Student: The target is the DUF192 domain-containing protein from Parafannyhessea umbonata.

Target sequence: MQLVHVWTRHFDFGSFEVLDSPLQKAKGLLRDSGGRQVMLRRCSSIHTLCMRYPIDIAFVKRDGSVILSERMVRPGRIVRAHGAAFVLERPGSDSPWPAANETLTMEESCS

Starting minibinder: MFQRSFNDEDLKMYLKLGKKYLSKKELKKAAKKASKMDSEEDQYAAYAIFIGFILMEKLEKALQ

Computed backbone of the complex, before any changes:
């Protein structure tokens, strides 16, 4: 399992499970979605068409800049951010979340 | 079991597999759901994605 630790000078967002393959992406959120937060690599478009709960999302450029951040995205949406290299997602939560124009620091751990 | 991320390649694959393996009734169902999106671009993407969902739902039932 590959993890990426994400933080800024102001908050430590914790570790995100990296979803790289189509199978991992399908398994990661469909059946075990309560409380896990994930990073979808090589991703600039997502949908919530089949979801049953809201999620928080952040679209991030390769340099760590957040270009779009949206909390409590309801099911039935399609969201795109031109220029994003990856997406951070979690089940909707009151905890702090990356905001647009923040620059994130990230550290990968072994897979 | 359904992927939330997508790109143009994913959409084309879902459309191709849908035309090959789904009935006209199933394709019409996906189109009806996709028609609720506000733009043509989103309707196209949603149509392909709903086809993918139907394909995956059929696969899940076959594996149970």
């Amino acid at each position: 399992m590959q993890l990426v630790h994400v933080w800024t000078r102001h908050f430590d967002f914790g570790s995100f499970e990296v979803l790289d393959s189509p199978l991992q992406k399908a398994k990661g959120l469909l059946r075990d979605s309560g409380g896990r937060q994930v990073m979808l690599r090589r991703c600039s478009s997502i949908h919530t068409l089949c979801m049953r709960y809201p999620i928080d999302i952040a679209f991030v450029k390769r340099d760590g800049s957040v270009i779009l951040s949206e909390r409590m995205v309801r099911p039935g949406r399609i969201v795109r951010a031109h220029g994003a290299a990856f997406v951070l997602e979690r089940p909707g939560s009151d905890s702090p979340w990356p905001a647009a124009n923040e620059t994130l620091t990230m550290e990968e751990s072994c897979s | 079991m359904f992927q939330r991320s997508f790109n143009d390649e994913d959409l084309k694959m879902y459309l191709k597999l849908g035309k090959k393996y789904l009935s006209k009734k199933e394709l019409k169902k996906a189109a009806k759901k996709a028609s609720k999106m506000d733009s043509e671009e989103d309707q196209y993407a949603a149509y392909a994605i709903f086809i993918g969902f139907i394909l995956m739902e059929k696969l899940e039932k076959a594996l149970q």

Tutor: All structures and binding effects here are predicted by computation, not measured in a laboratory.

Student: What do R4->V and F6->Q, in the binder's opening loop, do?

Tutor: The variant ranks worse, so the starting design remains the baseline. There, binder R4 forms a salt bridge with target E89, and binder F6 rests against target S45, I46, H47 and I78. Losing the charge and the ring may both matter, but the variant cannot be placed reliably on the target.

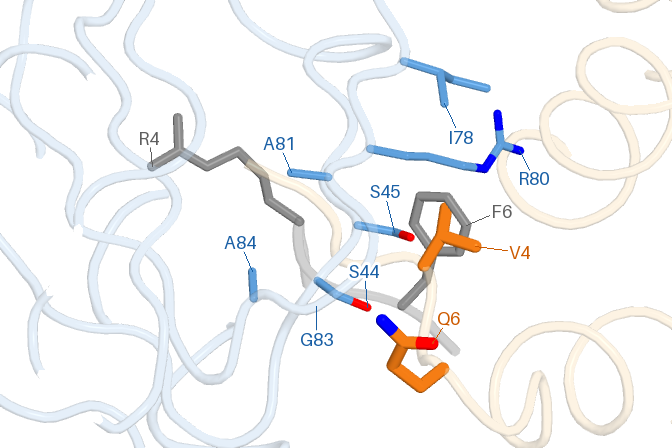
F6->Q and R4->V overlaid on the earlier design's pose near target S45, I78 and R80, with old side chains gray, new ones orange and target residues blue. Throughout, dashed lines are the polar contacts of just the one model drawn; some don't hold up in repeat predictions, and the text doesn't count them.

Student: What about Q3->Y in that loop, with F50->Y and F53->M in helix 3?

Tutor: This ranks better and becomes the baseline. Binder Y3 keeps the backbone hydrogen bond to target H47 and the contact with K25, while reaching target A26 and P22 and hydrogen-bonding to the P22 backbone. Binder Y50 still meets target L49, and flexible M53 touches target L49 as well as C50. The broader contact plausibly helps, though no substitution can be credited alone.

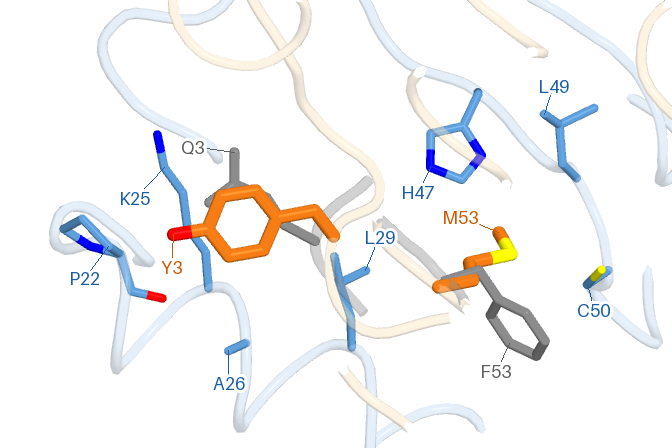
Q3->Y and F53->M with target P22, K25, A26, L49 and C50.

Student: How does the binder fare with R4->F, F6->M and E41->F?

Tutor: It ranks far worse, with no dependable binding pose. In the baseline, binder R4 pairs with target E89, and E41 on binder helix 3 pairs with target R80. Phenylalanine can form neither salt bridge, and the ring at binder position 6 is gone too.

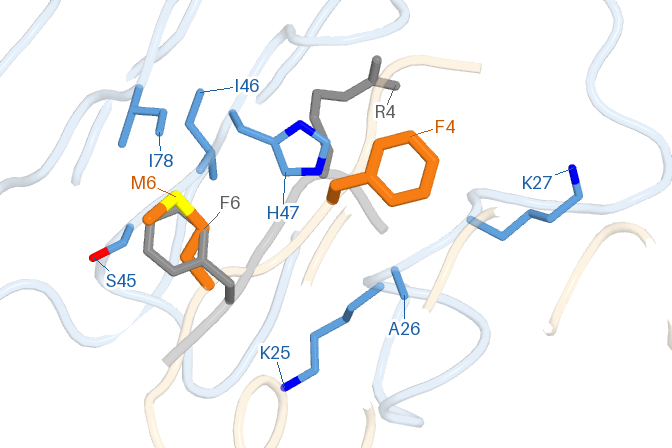
R4->F and F6->M near target S45, I46, H47 and I78.

Student: And the loop substitutions S5->D, F6->H and M37->S?

Tutor: These also rank far worse, and the pose is uncertain. Baseline S5 touches target C43, while binder F6 and M37 both lean on target I78. More polar replacements probably make poorer partners for that hydrophobic side chain.

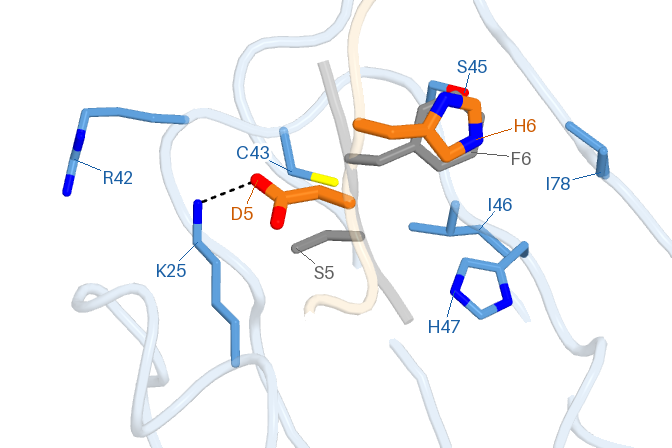
F6->H and S5->D beside target C43, S45, H47 and I78.

Student: What comes of F2->M, R4->H and S5->T?

Tutor: The design ranks worse. Binder position 2 stays marginal, and T5 keeps the contact with target C43. Binder H4 hydrogen-bonds to target H47 and E89, but lacks arginine's salt bridge and its reach to target L29 and M51, a likely cost. Binder Y3, M37 and M53 also lose some packing.

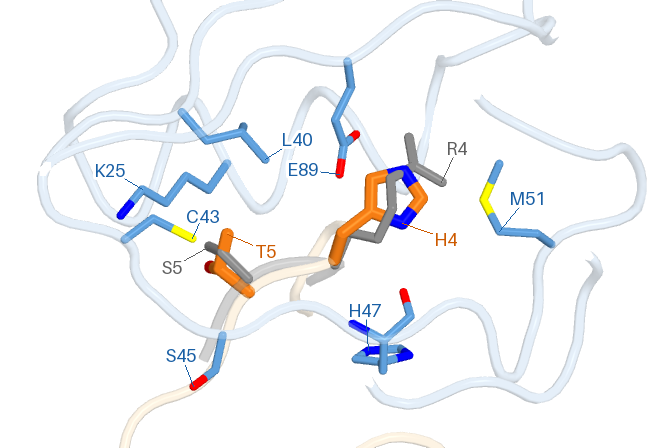
R4->H and S5->T with target C43, H47, M51 and E89.

Student: Suppose the binder takes Y3->D, M37->I and I49->L.

Tutor: That ranks worse. Binder D3 gives up the tyrosine's contacts with target P22 and A26, I37 no longer reaches target I78, and the salt bridge from binder E41 to target R80 disappears. The new leucine in helix 3 still meets target H47 and L49, so the visible losses lie elsewhere.

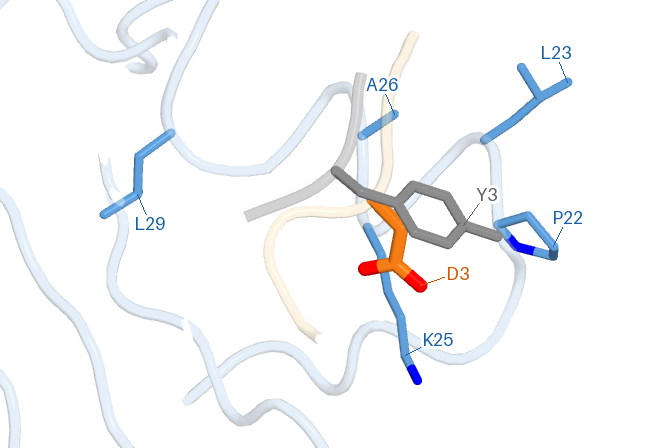
Y3->D near target P22, K25 and A26.

Student: What about S5->G in the opening loop, with D10->M in helix 1?

Tutor: The pair ranks better, and both carry forward into the baseline. The contacts at these positions don't explain it: binder S5 rested on target C43, G5 only grazes that area, and neither residue at position 10 steadily touches the target. Glycine might let the loop settle more comfortably. In this new baseline, binder F2 lies against target L30 and R31 and binder Y50 reaches target C50, while Y3 no longer engages target P22 or A26.

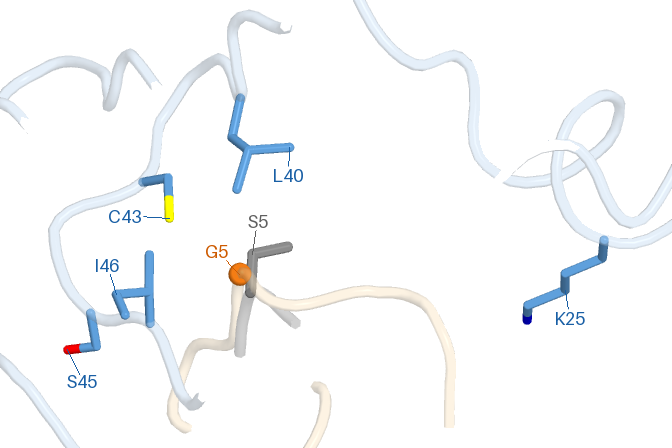
S5->G beside target L40, C43, S45 and I46.

Student: How do M1->K and F6->M compare with that baseline?

Tutor: They rank far worse. Binder K1 gains a backbone hydrogen bond with target A26, where M1 hardly touched the target. Binder M6 keeps the backbone bond to target S45 but loses contact with H47, and binder Y50 leaves target C50. Methionine may be a poor stand-in for the flat ring.

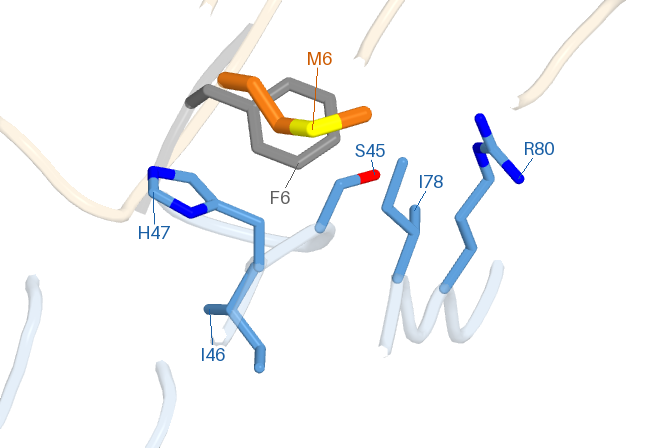
F6->M with target S45, I46, H47 and I78.

Student: What happens with D42->Q and A46->W in helix 3?

Tutor: The variant ranks far worse and has no trustworthy pose. Baseline D42 touches target I78 and forms a salt bridge with R80, which neutral glutamine cannot do. Binder A46 just brushes target L49 and I78, so tryptophan there could alter how the helix sits.

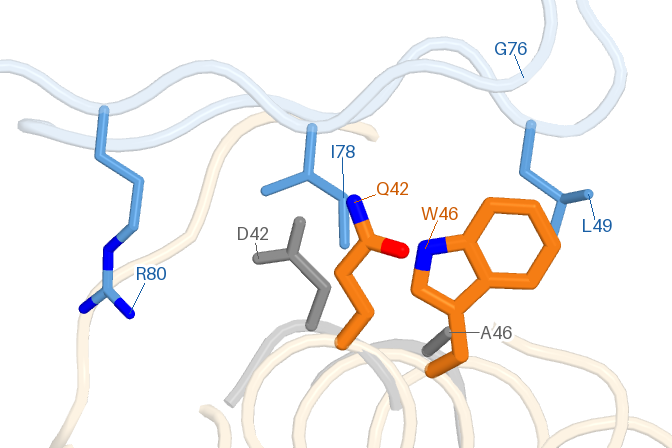
A46->W and D42->Q near target L49, I78 and R80.

Student: And D42->Q combined with I49->Q and M53->F?

Tutor: Again the ranking is far worse, with the placement unresolved. Besides removing the charge facing target R80, this puts a polar amide where binder I49 met target H47 and L49. It also reverts binder M53, which covered target L49 and C50. Their separate effects are unknown.

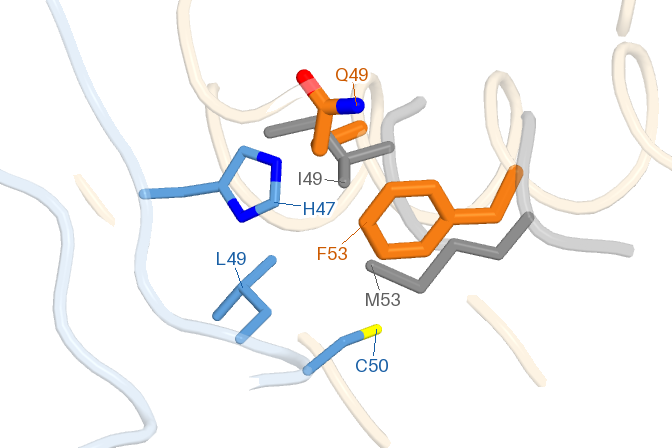
M53->F and I49->Q beside target H47, L49 and C50.

Student: What if D42->Q comes with just M1->L?

Tutor: It still ranks far worse. Binder position 1 makes little contact either way, while Q42 loses the salt bridge to target R80 and only skims I78. That suggests the aspartate matters. Binder D8 and F6 pick up contacts with target R80, but binder F2, E41 and Y50 lose packing.

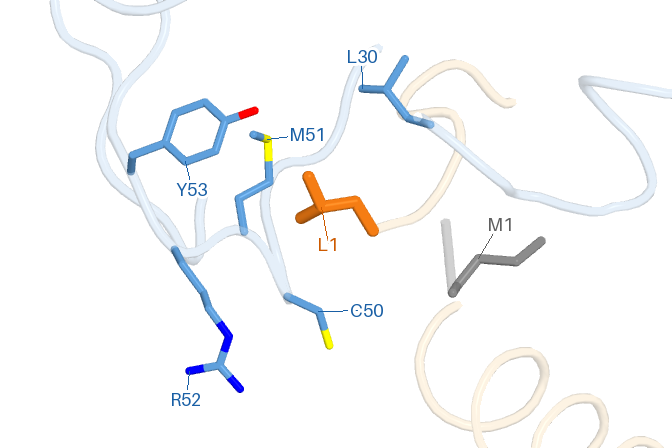
M1->L near target L30, C50 and M51, with the old binder overlaid on the new pose.

Student: Where do Y3->W and F6->L land?

Tutor: Far worse than the baseline. Binder W3 preserves the tyrosine's contacts with target K25 and H47. Binder L6 holds on to target S45, I46 and H47 but misses I78, perhaps because leucine is shorter than phenylalanine. Binder M53 also parts from target L49.

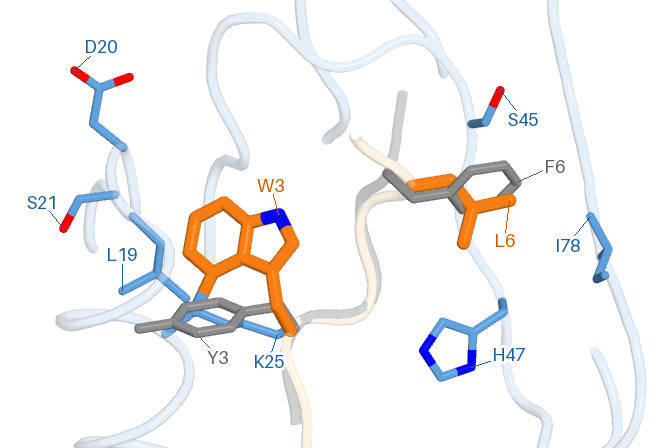
F6->L and Y3->W with target K25, S45, H47 and I78.

Student: What is the effect of R4->T with A46->W?

Tutor: Together they rank far worse. Binder T4 keeps the backbone bond with target H47, but trades the E89 salt bridge for a hydrogen bond and loses target M51. Binder W46 now presses on target L49 and I78, while binder I49 and M37 lose their respective contacts with those residues. The large ring seems to displace existing packing.

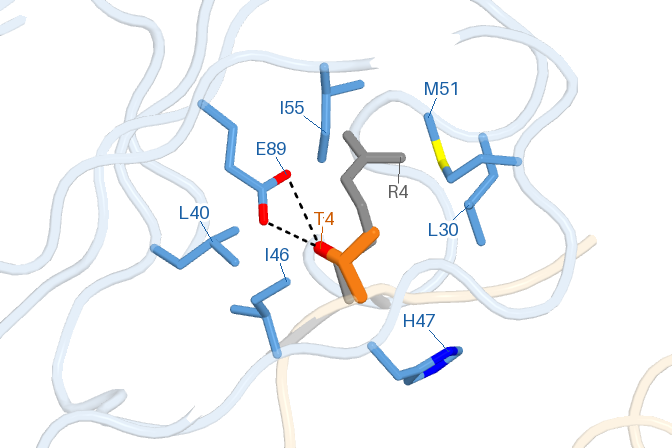
R4->T among target H47, M51 and E89.

Student: How about R4->I and G5->Y?

Tutor: This variant ranks far worse, despite new contacts. Binder I4 adds target L40 and I46, and binder Y5 lies against target K25 and C43. However, the salt bridge to target E89 is gone, and binder Y50 loses target C50. Placing hydrocarbon against a carboxylate with no compensating charge is probably costly.

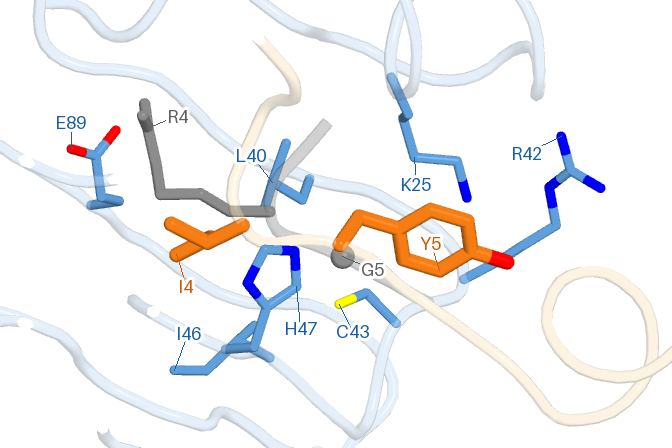
R4->I and G5->Y near target K25, L40, C43 and E89.

Student: What do Y3->E and the helix 3 substitutions Y44->K and E60->L give?

Tutor: A design that ranks worse. Binder E3 gains a salt bridge with target K25, position 44 stays off the interface, and L60 loses the glutamate's faint contact with target R31. Binder F2 and Y50 also slip off target L30 and C50, respectively. The added charge pair apparently cannot offset the other changes.

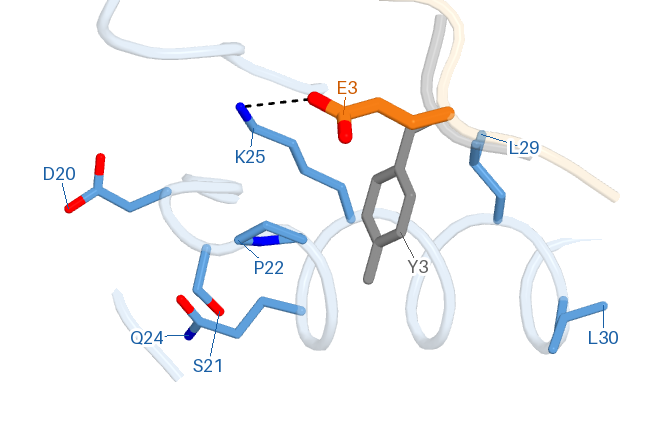
Y3->E beside target P22, K25 and L30.

Student: And R4->W, A45->Q and A46->W?

Tutor: These rank far worse, and no reliable pose emerges. Tryptophan cannot replace binder R4's charge opposite target E89. The binder's two alanines sit lightly against the target around I78, so larger side chains there may crowd helix 3 away.

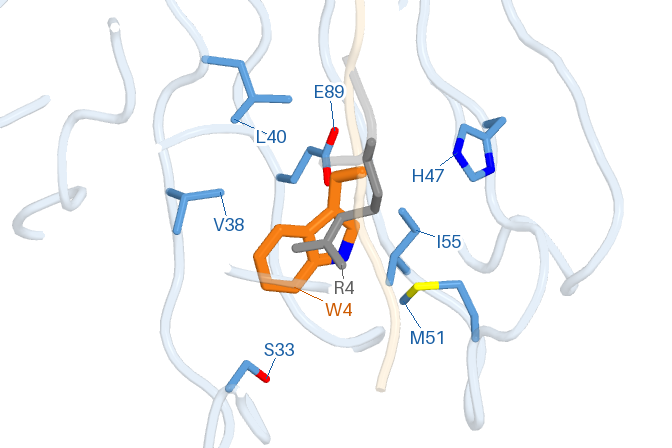
R4->W with target L40, H47, M51 and E89.

Student: How does the binder respond to A46->F and I49->L?

Tutor: It ranks far worse. Binder F46 settles onto target L49 and I78, while the new leucine shifts from target L49 to I78, keeping H47. Binder M37 loses target I78, Y50 loses target C50, and the binder's first residues rearrange. As with tryptophan, bulk at position 46 appears to compete with its neighbors.

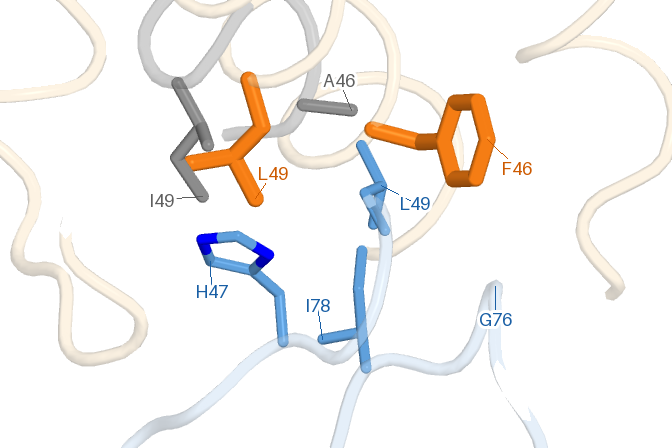
I49->L and A46->F near target H47, L49 and I78.

Student: What about M37->F with E41->W?

Tutor: The result ranks far worse. Binder F37 adds target L49 to its I78 contact, and binder W41 still touches target R80. Yet the salt bridges to R80 vanish from both position 41 and the unchanged binder D42. Aromatic contact seems a poor exchange for that charge pairing.

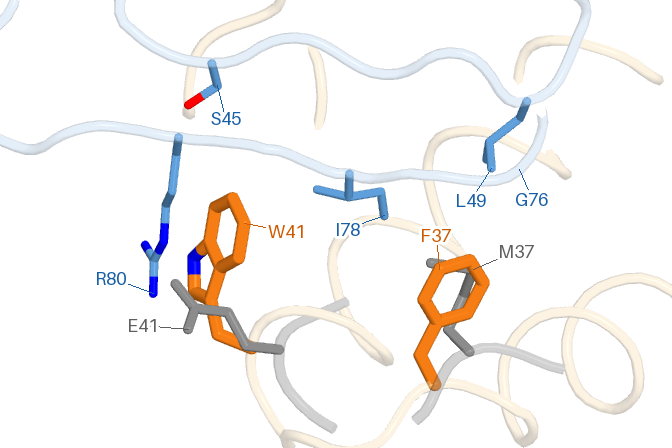
M37->F and E41->W beside target L49, I78 and R80.

Student: What follows from F2->Q and I49->K?

Tutor: The variant ranks far worse, without a credible pose. Baseline F2 covers target L30 and R31, and binder I49 meets target H47 and L49. Both replacements are polar, and burying lysine's charge beside a leucine would likely be unfavorable.

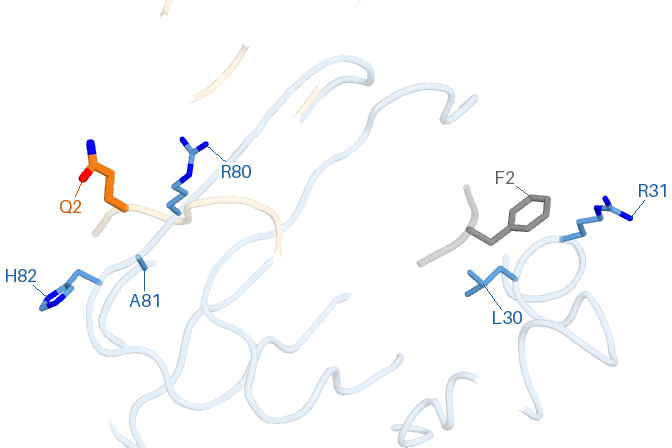
F2->Q overlaid on the earlier design's pose, with target L30, R31 and R80.

Student: Which design is best overall?

Tutor: The one carrying Q3->Y, S5->G, D10->M, F50->Y and F53->M. It ranks far better than the start, and its interface is predicted with moderate confidence.

Final sequence: MFYRGFNDEMLKMYLKLGKKYLSKKELKKAAKKASKMDSEEDQYAAYAIYIGMILMEKLEKALQ

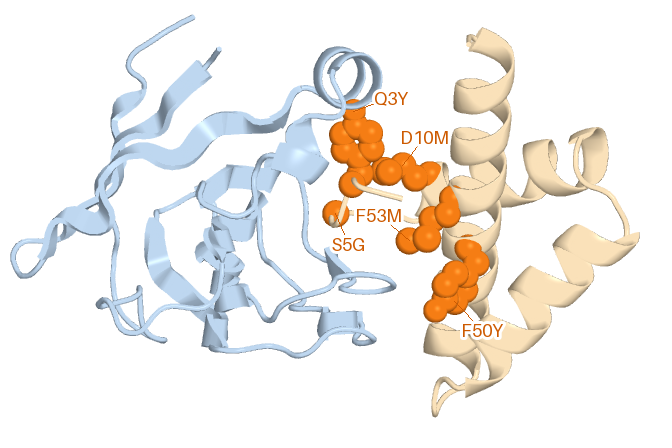
The whole final complex, with the target pale blue, the binder pale orange and side chains that differ from the start as orange spheres.

Student: So what does this target want from a binder?

Tutor: The predictions favor an opening loop whose backbone hydrogen-bonds to target S45 and H47. Within it, they favor a long, positive arginine at binder position 4 for target E89 and M51, and phenylalanine at 6 to span target H47 and I78. On helix 3, they favor acidic side chains at 41 and 42 facing target R80, and the largely hydrophobic I49, Y50 and M53 over target L49 and C50. Binder F2 and M37 add nonpolar cover for target L30 and I78, respectively. Tyrosine at 3, glycine at 5 and methionine at 10 belong to the better-ranked combinations.

Because the substitutions come in groups, each single-position preference is an inference. Still, the predictions argue against replacing binder R4 or F6, neutralizing the acids facing target R80, making binder position 49 polar, or putting a bulky ring in place of binder A46, even when new contacts appear.